Substitutions in a nanobody designed against a bacterial transcriptional regulator

The target was a bacterial transcriptional regulator with the sequence: MPRATVILREKVIDEEGNIVELTIWRVPVTSRAAEGVRYRLAFVRAGETTPAVLYDNHHPKGPHRHIEGVEEPYPFRGVDKLLVDFQADMRRIKGAGR

The starting nanobody (VHH), numbered sequentially along its chain, was: QVQLQESGGGLVQAGGSLTLSCAVSGLPGFFLPEGWFRQAPGKEREFVAAIKNLLEVTYYTDSVKGRFTISRDNAKNTVFLQMNSLKPEDTAVYYCAAEHPGSSGSVSDQSDYDYWGQGTQVTVSS

Structure prediction before any mutation:
């Protein structure tokens, strides 16, 4: 059986102490991972533990994103689109007027 | 076919400014770390600045901190190095570089950079 393989793994702490943590794995296609990937992309403000932005498809409800605690379904359209969408939400949350 | 091409080098007096550009083609997306290195005559090539654009984090060697700014225009697929308050010690050939996907996380280790431009000369006169 094919093993899970890493596509992307990054963790960065910026100068303000905010944390960006990105993991994307290629995984066997299953009912719980129909996209063929497993991912968690999180932006956490300094001093907090709950992500202000979270994209996660290991969730029991399927692929979702959470923006400031507001959760909604997130249809997967590929890794590149996933990363672009996460960056856009992170930019908006990090700073006014960016 | 990844290609990086630098431009914007030249001769400038101390205290002046220059903007270097690096046109990037063939890289998969914007998520690869991109950086600038420089090599002065008789010296080893050294790290100057890098950007992890996806993460919106920039890195600078100490001698340029506060004077140089790295940025990226994703629409033009171009990396910039704004160099202010230039000193004669900044005289070097400047190289644009990009890391390979899956490289370590160190932006200052030139062995993690697989893609390099041909370089552009910056000369700062006193």
């Amino acid at each position: 059986m094919p093993r899970a393989t890493v596509i992307l793994r990054e963790k960065v702490i910026d100068e303000e102490g905010n944390i960006v943590e990105l993991t994307i794995w290629r995984v066997p296609v299953t009912s719980r991972a129909a996209e063929g990937v497993r991912y968690r992309l999180a932006f956490v403000r300094a001093g907090e533990t709950t992500p202000a932005v979270l994209y996660d498809n290991h969730h029991p409800k399927g692929p979702h994103r959470h923006i400031e605690g507001v959760e909604e379904p997130y249809p997967f359209r590929g890794v590149d689109k996933l990363l672009v969408d996460f960056q856009a939400d992170m930019r908006r949350i990090k700073g006014a007027g960016r | 076919q990844v290609q990086l091409q630098e431009s914007g080098g030249g001769l400038v007096q101390a205290g002046g400014s220059l903007t270097l550009s690096c046109a990037v083609s063939g890289l998969p997306g914007f998520f690869l770390p991109e950086g600038w290195f420089r090599q002065a005559p008789g010296k080893e090539r050294e790290f100057v600045a890098a950007i992890k654009n996806l993460l919106e984090v920039t890195y600078y060697t100490d001698s340029v901190k506060g004077r140089f700014t790295i940025s990226r225009d994703n629409a033009k697929n171009t990396v910039f190095l704004q160099m202010n308050s230039l000193k004669p010690e900044d005289t070097a050939v400047y190289y644009c570089a990009a890391e390979h996907p899956g490289s370590s996380g160190s932006v200052s280790d030139q062995s993690d950079y697989d893609y390099w431009g041909q370089g552009t000369q910056v000369t700062v006169s006193s």

All structures and outcomes described here are computational predictions, and none was checked by experiment.

Trial 1 introduced Lys52Arg + Leu55His + Val57Pro into CDR2 of the starting nanobody, which could not be placed reliably on the target and so had no assignable contacts. The variant underperformed the starting design in silico. Its placement was also uncertain, leaving no structural explanation.

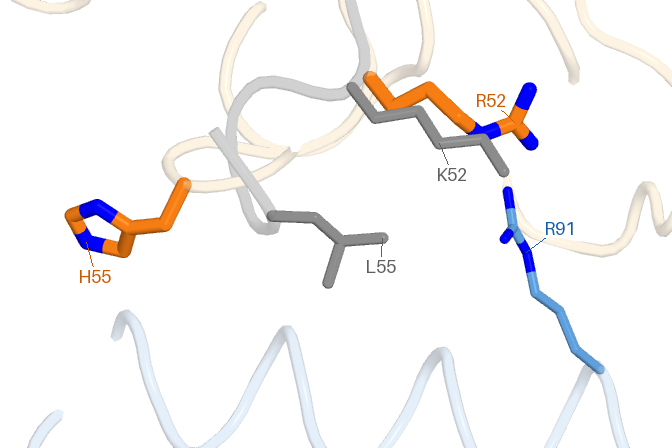
Leu55His and Lys52Arg near target Arg91, with the old binder laid onto the new pose, old side chains in gray, new ones in orange and the target residue in blue. Only one of the repeated predictions is pictured each time, with dashes for its possible hydrogen bonds; the discussion ignores those that don't recur across predictions.

Trial 2, Phe30Tyr + Glu56Gly, added a hydroxyl to a CDR1 ring and removed an acidic side chain from CDR2. In silico it underperformed the incumbent (the best design so far), and no dependable binding mode emerged.

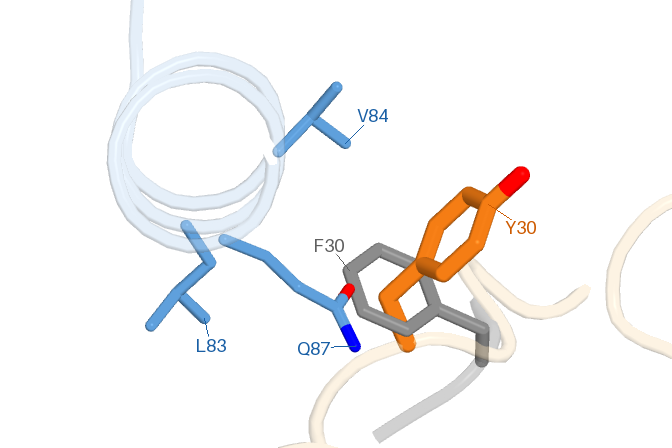
Phe30Tyr with target Leu83, Val84 and Gln87.

Trial 3 replaced three hydrophobic loop residues through Phe30Ile + Leu54Gly + Leu55Asn. This combination underperformed, and its position on the target remained unresolved.

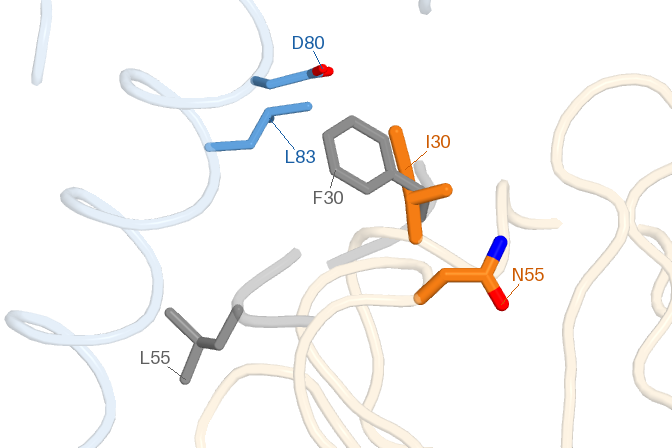
Leu55Asn and Phe30Ile with target Asp80 and Leu83, the old binder laid onto the new pose.

In trial 4, Phe30Pro + Leu54Gln constrained the CDR1 backbone and made CDR2 more polar. The incumbent outperformed the variant, whose model was too uncertain to interpret.

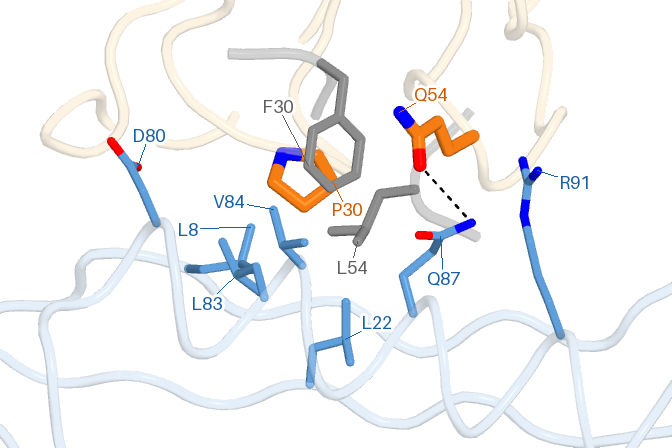
Leu54Gln and Phe30Pro among target residues including Leu8, Leu22, Leu83 and Gln87.

Trial 5 combined Phe30Tyr + Leu55Lys + Glu56Asn, shifting CDR2 toward positive charge. It underperformed in silico without a trustworthy pose, so the starting design remained the incumbent.

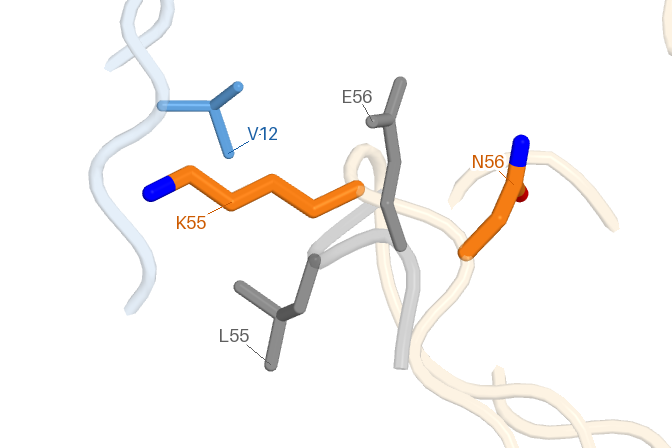
Leu55Lys and Glu56Asn near target Val12, the old binder laid onto the new pose.

Trial 6, Gly29Val + Pro33Ser, replaced a flexible glycine and a rigid proline in CDR1. The variant outperformed the starting design by a wide margin in silico and became the incumbent. The nanobody now had a defined pose, although Val29 only grazed target Val84 and Ser33 made no consistent contact. The pair may therefore have acted through loop shape, allowing other residues to engage, but their contributions were not separated.

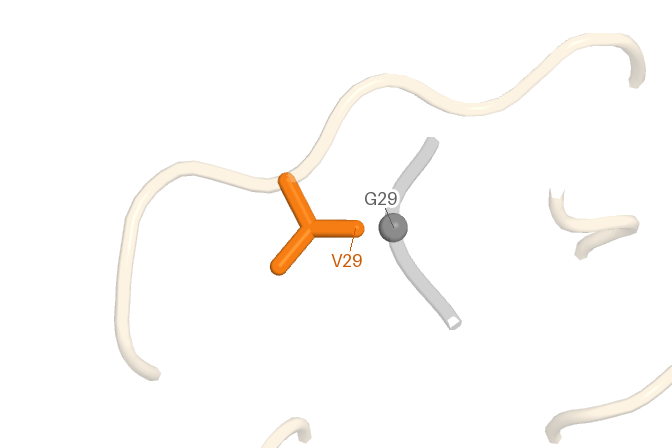
Gly29Val, with no target residue near enough to be drawn.

Trial 7 tested Phe30Ala + Leu54Tyr. In the incumbent, Phe30 lay against Leu83 and Gln87 of the target helix, and Leu54 against target strand residues Val12, Val20 and Leu22. The variant underperformed severely and could no longer be placed with confidence. Removing a ring from one contact while adding a larger, more polar side chain at another may have disrupted the fit.

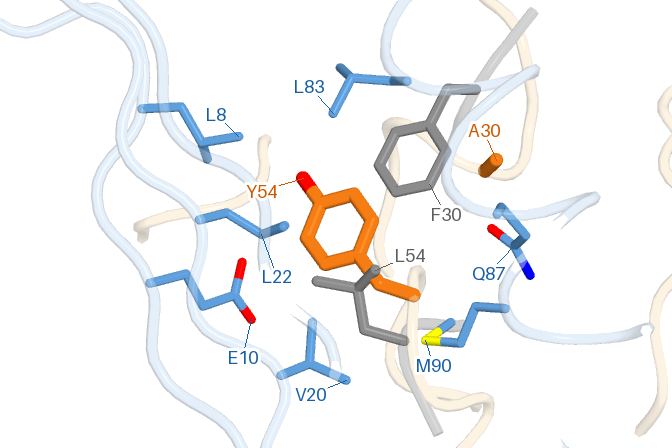
Leu54Tyr and Phe30Ala with target residues including Val20, Leu22, Leu83 and Gln87.

Trial 8 reversed a charge in CDR3 with Glu99Arg, at a residue that had no persistent target contact. The variant was about level with the incumbent in silico and was not retained. Arg99 likewise found no steady partner, which probably explains the neutral result. A backbone hydrogen bond appeared between binder Asn53 and target Arg91 without evident benefit.

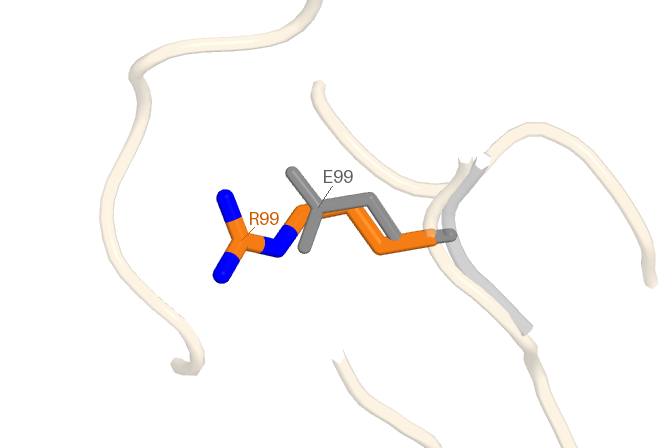
Glu99Arg, with no target residue near enough to be drawn.

Trial 9 comprised Phe30Thr + Leu54Met + Leu55Tyr. Phe30 and Leu54 held their helix and strand contacts, while Leu55 nestled among target Val12, Ile13, Asp14, Asn18, Ile19, Val20, Phe43 and Lys94. The result underperformed the incumbent. Thr30 lost touch with the target, Met54 lay against target Leu22, Leu83, Phe86 and Gln87, and Tyr55 hydrogen-bonded to target Glu10 while resting on Val12, Val20 and Leu22. Binder Glu56 gained a salt bridge to target Lys94, but binder Asn74 and His100 lost their hydrogen bonds to target Arg91 and Asp80, respectively. The interface appeared to have shifted, perhaps because tyrosine did not fit the leucine's site and threonine could not replace the ring.

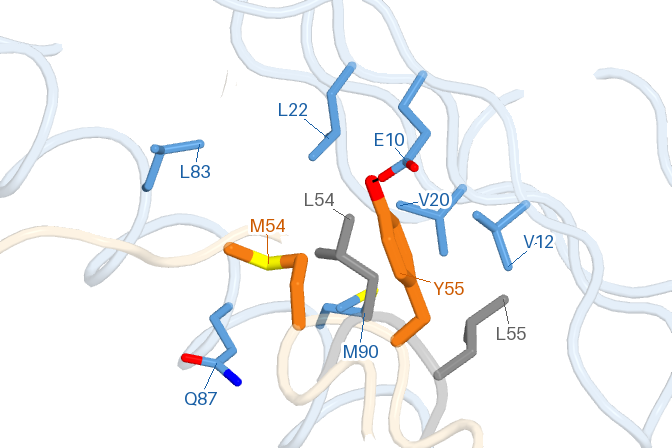
Leu55Tyr and Leu54Met with target residues including Glu10, Val12, Val20, Leu22 and Gln87.

Trial 10 applied Phe30Asp + Glu56Tyr + Val57Pro. Besides the helix contact of Phe30, these positions supplied a salt bridge from Glu56 to target Arg91 and packing of Val57 against target Val12 and Asp14. In silico the variant underperformed by a large margin, and its pose became indeterminate. A charge beside target Leu83, removal of the salt bridge and a proline constraint in CDR2 could each have contributed.

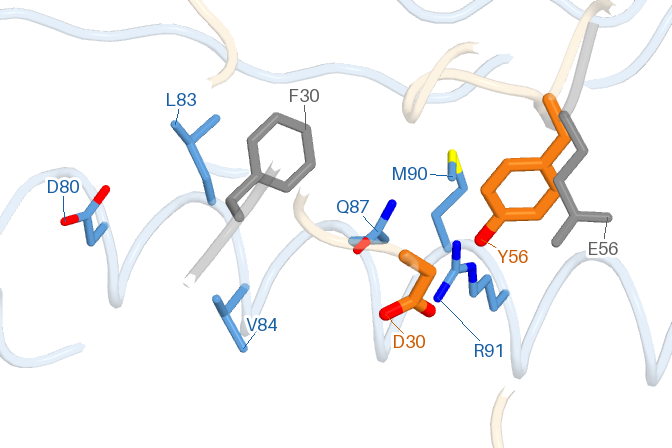
Phe30Asp and Glu56Tyr with target residues including Asp80, Leu83, Gln87 and Arg91, the variant laid onto the earlier design's pose.

Trial 11 introduced Asn53Val + Glu99Arg + Ser103Glu. Asn53 had a backbone hydrogen bond with target Gln87, whereas neither CDR3 residue touched the target consistently. The variant outperformed the incumbent in silico, and all three substitutions were carried forward. Val53 brushed target Gln87 and Arg91, Arg99 just reached target Glu10, and Glu103 rested on target Val6. Binder Gly102 and Ser104 formed backbone-to-backbone hydrogen bonds with target Arg9. Binder Leu54 exchanged its contact with target Val12 for one with Gln87, and binder His100 lost its bond to target Asp80. Pairing of CDR3 with the target strand plausibly drove the gain. Because Glu99Arg alone had been neutral, at least one of its companions appeared necessary.

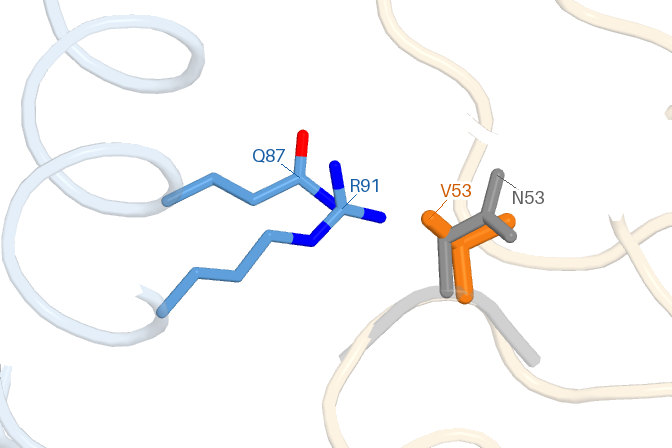
Asn53Val with target Gln87 and Arg91.

Trial 12 made Pro28Thr + Leu32Ile in CDR1, where Pro28 had no lasting contact and Leu32 touched target Leu8 and Glu10. This pair outperformed the incumbent and was adopted. Thr28 lightly touched target Asp80, Ile32 stayed against target Leu8, and binder framework residue Arg72 no longer sat close to target Arg91. Relief of this like-charge repulsion, perhaps through a change in CDR1 shape, was one possible cause.

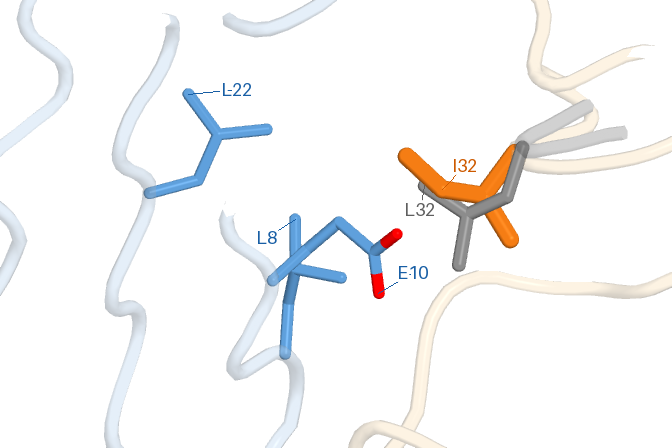
Leu32Ile with target Leu8, Glu10 and Leu22.

Trial 13 was the single substitution Pro101Arg, at a CDR3 proline that lay against target Leu8 and Leu83. Outperforming the incumbent in silico, the variant took its place. Arg101 contacted target Ile7, and binder Val29 settled against target Asp80. New hydrogen bonds joined binder Arg99 to the backbone of target Arg9, and binder Ser104 to target Glu10. Since Arg101 formed no salt bridge, the benefit may have come less from its charge than from removing the proline and letting CDR3 follow the strand more closely.

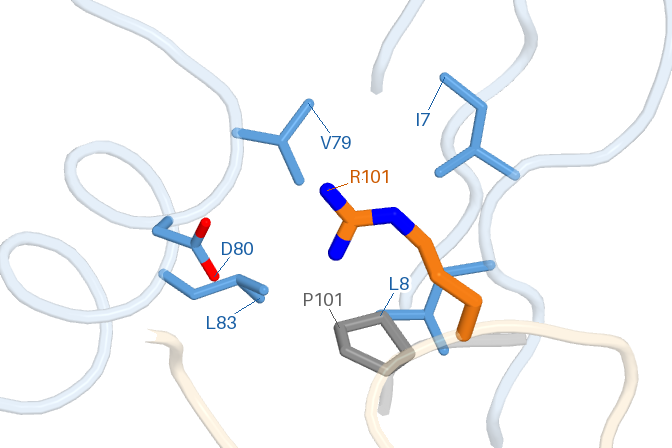
Pro101Arg with target Ile7, Leu8, Val79, Asp80 and Leu83.

Trial 14 tested Leu55Val + Arg99Tyr + Arg101Ile. Leu55 contacted target Val12, Asp14, Asn18, Ile19, Val20 and Lys94. Arg99 bonded to the backbone of target Arg9 and formed a salt bridge with target Glu10, and Arg101 lay on target Ile7. The variant underperformed heavily. Ile101 preserved the contact at its position, but Val55 reached only target Val12 and Val20, and Tyr99 had no stable partner. Binder Val29, Lys52 and Leu54 also lost packing, although Val53 and Leu54 gained backbone hydrogen bonds to target Gln87. The shorter side chain at 55 and the missing polar interactions at 99 were the likeliest causes, though neither was isolated.

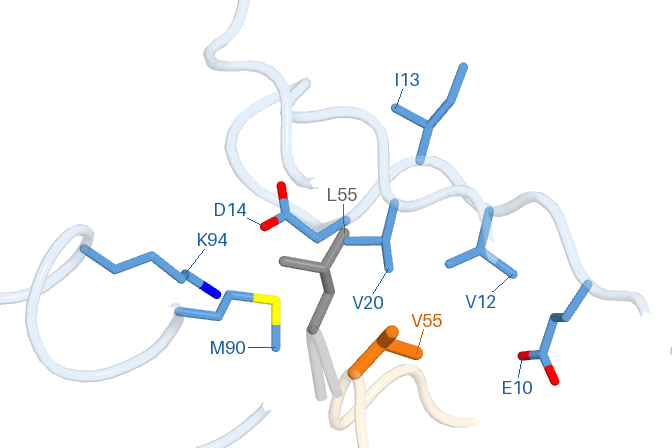
Leu55Val with target residues including Val12, Asp14, Val20 and Lys94.

Trial 15 examined Phe30Asn alone. The phenylalanine covered target Leu83, Val84 and Gln87 and made a backbone hydrogen bond to target Asp80. The substitution underperformed in silico. Asn30 only skimmed the helix, and binder Val29, Leu54 and Glu56 lost their respective contacts with target Asp80, Phe86 and Arg91. A new salt bridge from binder Arg101 to target Asp80 did not compensate. A small polar amide probably could not cover this largely nonpolar patch or steady the neighboring contacts as the ring had.

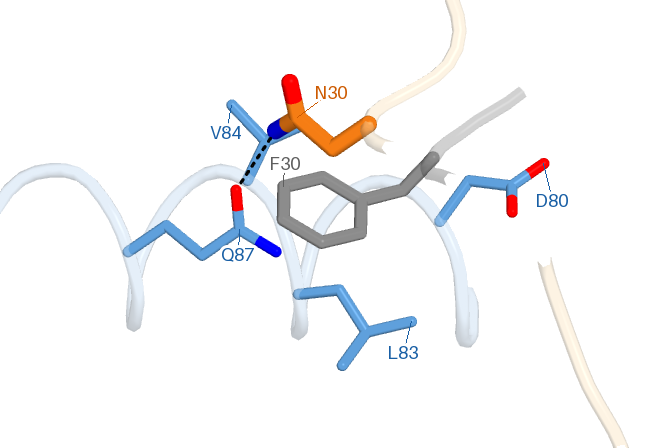
Phe30Asn with target Asp80, Leu83, Val84 and Gln87.

Trial 16, Glu56Trp + Arg101Met, replaced the glutamate paired with target Arg91 and the arginine resting on target Ile7. The variant underperformed the incumbent. Trp56 lay against target Arg91, Met101 touched target Ile7, Leu8 and Val79, and binder Leu55 lost contact with target Asn18. The added nonpolar packing apparently did not make up for the lost salt bridge, although either substitution could have been responsible.

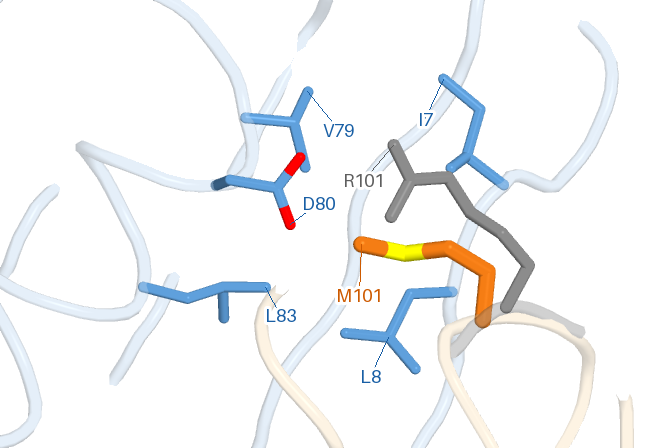
Arg101Met with target Ile7, Leu8, Val79, Asp80 and Leu83.

The best design overall was that of trial 13, which carried Pro28Thr + Gly29Val + Leu32Ile + Pro33Ser + Asn53Val + Glu99Arg + Pro101Arg + Ser103Glu. It far outperformed the starting nanobody in silico, and its interface was predicted with confidence.

Its sequence was: QVQLQESGGGLVQAGGSLTLSCAVSGLTVFFISEGWFRQAPGKEREFVAAIKVLLEVTYYTDSVKGRFTISRDNAKNTVFLQMNSLKPEDTAVYYCAARHRGESGSVSDQSDYDYWGQGTQVTVSS

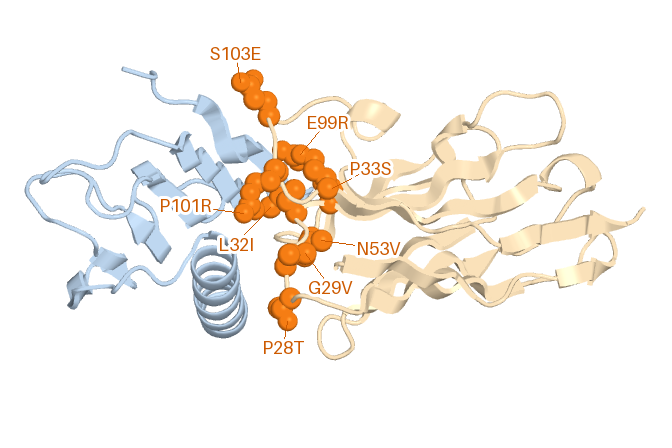
The whole final complex, with the target in pale blue, the binder in pale orange and side chains that differ from the start as orange spheres.

Overall, the predictions favored a binder with hydrophobic anchors spanning the target's helix and strands. These were phenylalanine at 30 against target Leu83, Val84 and Gln87, leucine at 54 among target Val20, Leu22, Phe86, Gln87 and Met90, and leucine at 55 in the site around target Val12, Val20 and Lys94. Aliphatic residues at binder positions 29, 32 and 57 extended this surface. Complementary polar groups surrounded it: binder Lys52 and Arg99 paired with target Glu10, Glu56 with target Arg91 and Glu103 with target Arg9, while His100 again hydrogen-bonded to target Asp80. The models also favored a CDR3 without proline at 101, whose backbone at Gly102 and Ser104 paired with the target strand carrying Ile7 and Arg9.

The predictions disfavored every variant that replaced binder Phe30, Leu54, Leu55 or Glu56, although only Phe30 was changed on its own. On that evidence, the changes to avoid were small or polar residues at 30, smaller, bulkier or more polar residues in place of the two leucines, and aromatic residues in place of the charges at 56 and 99.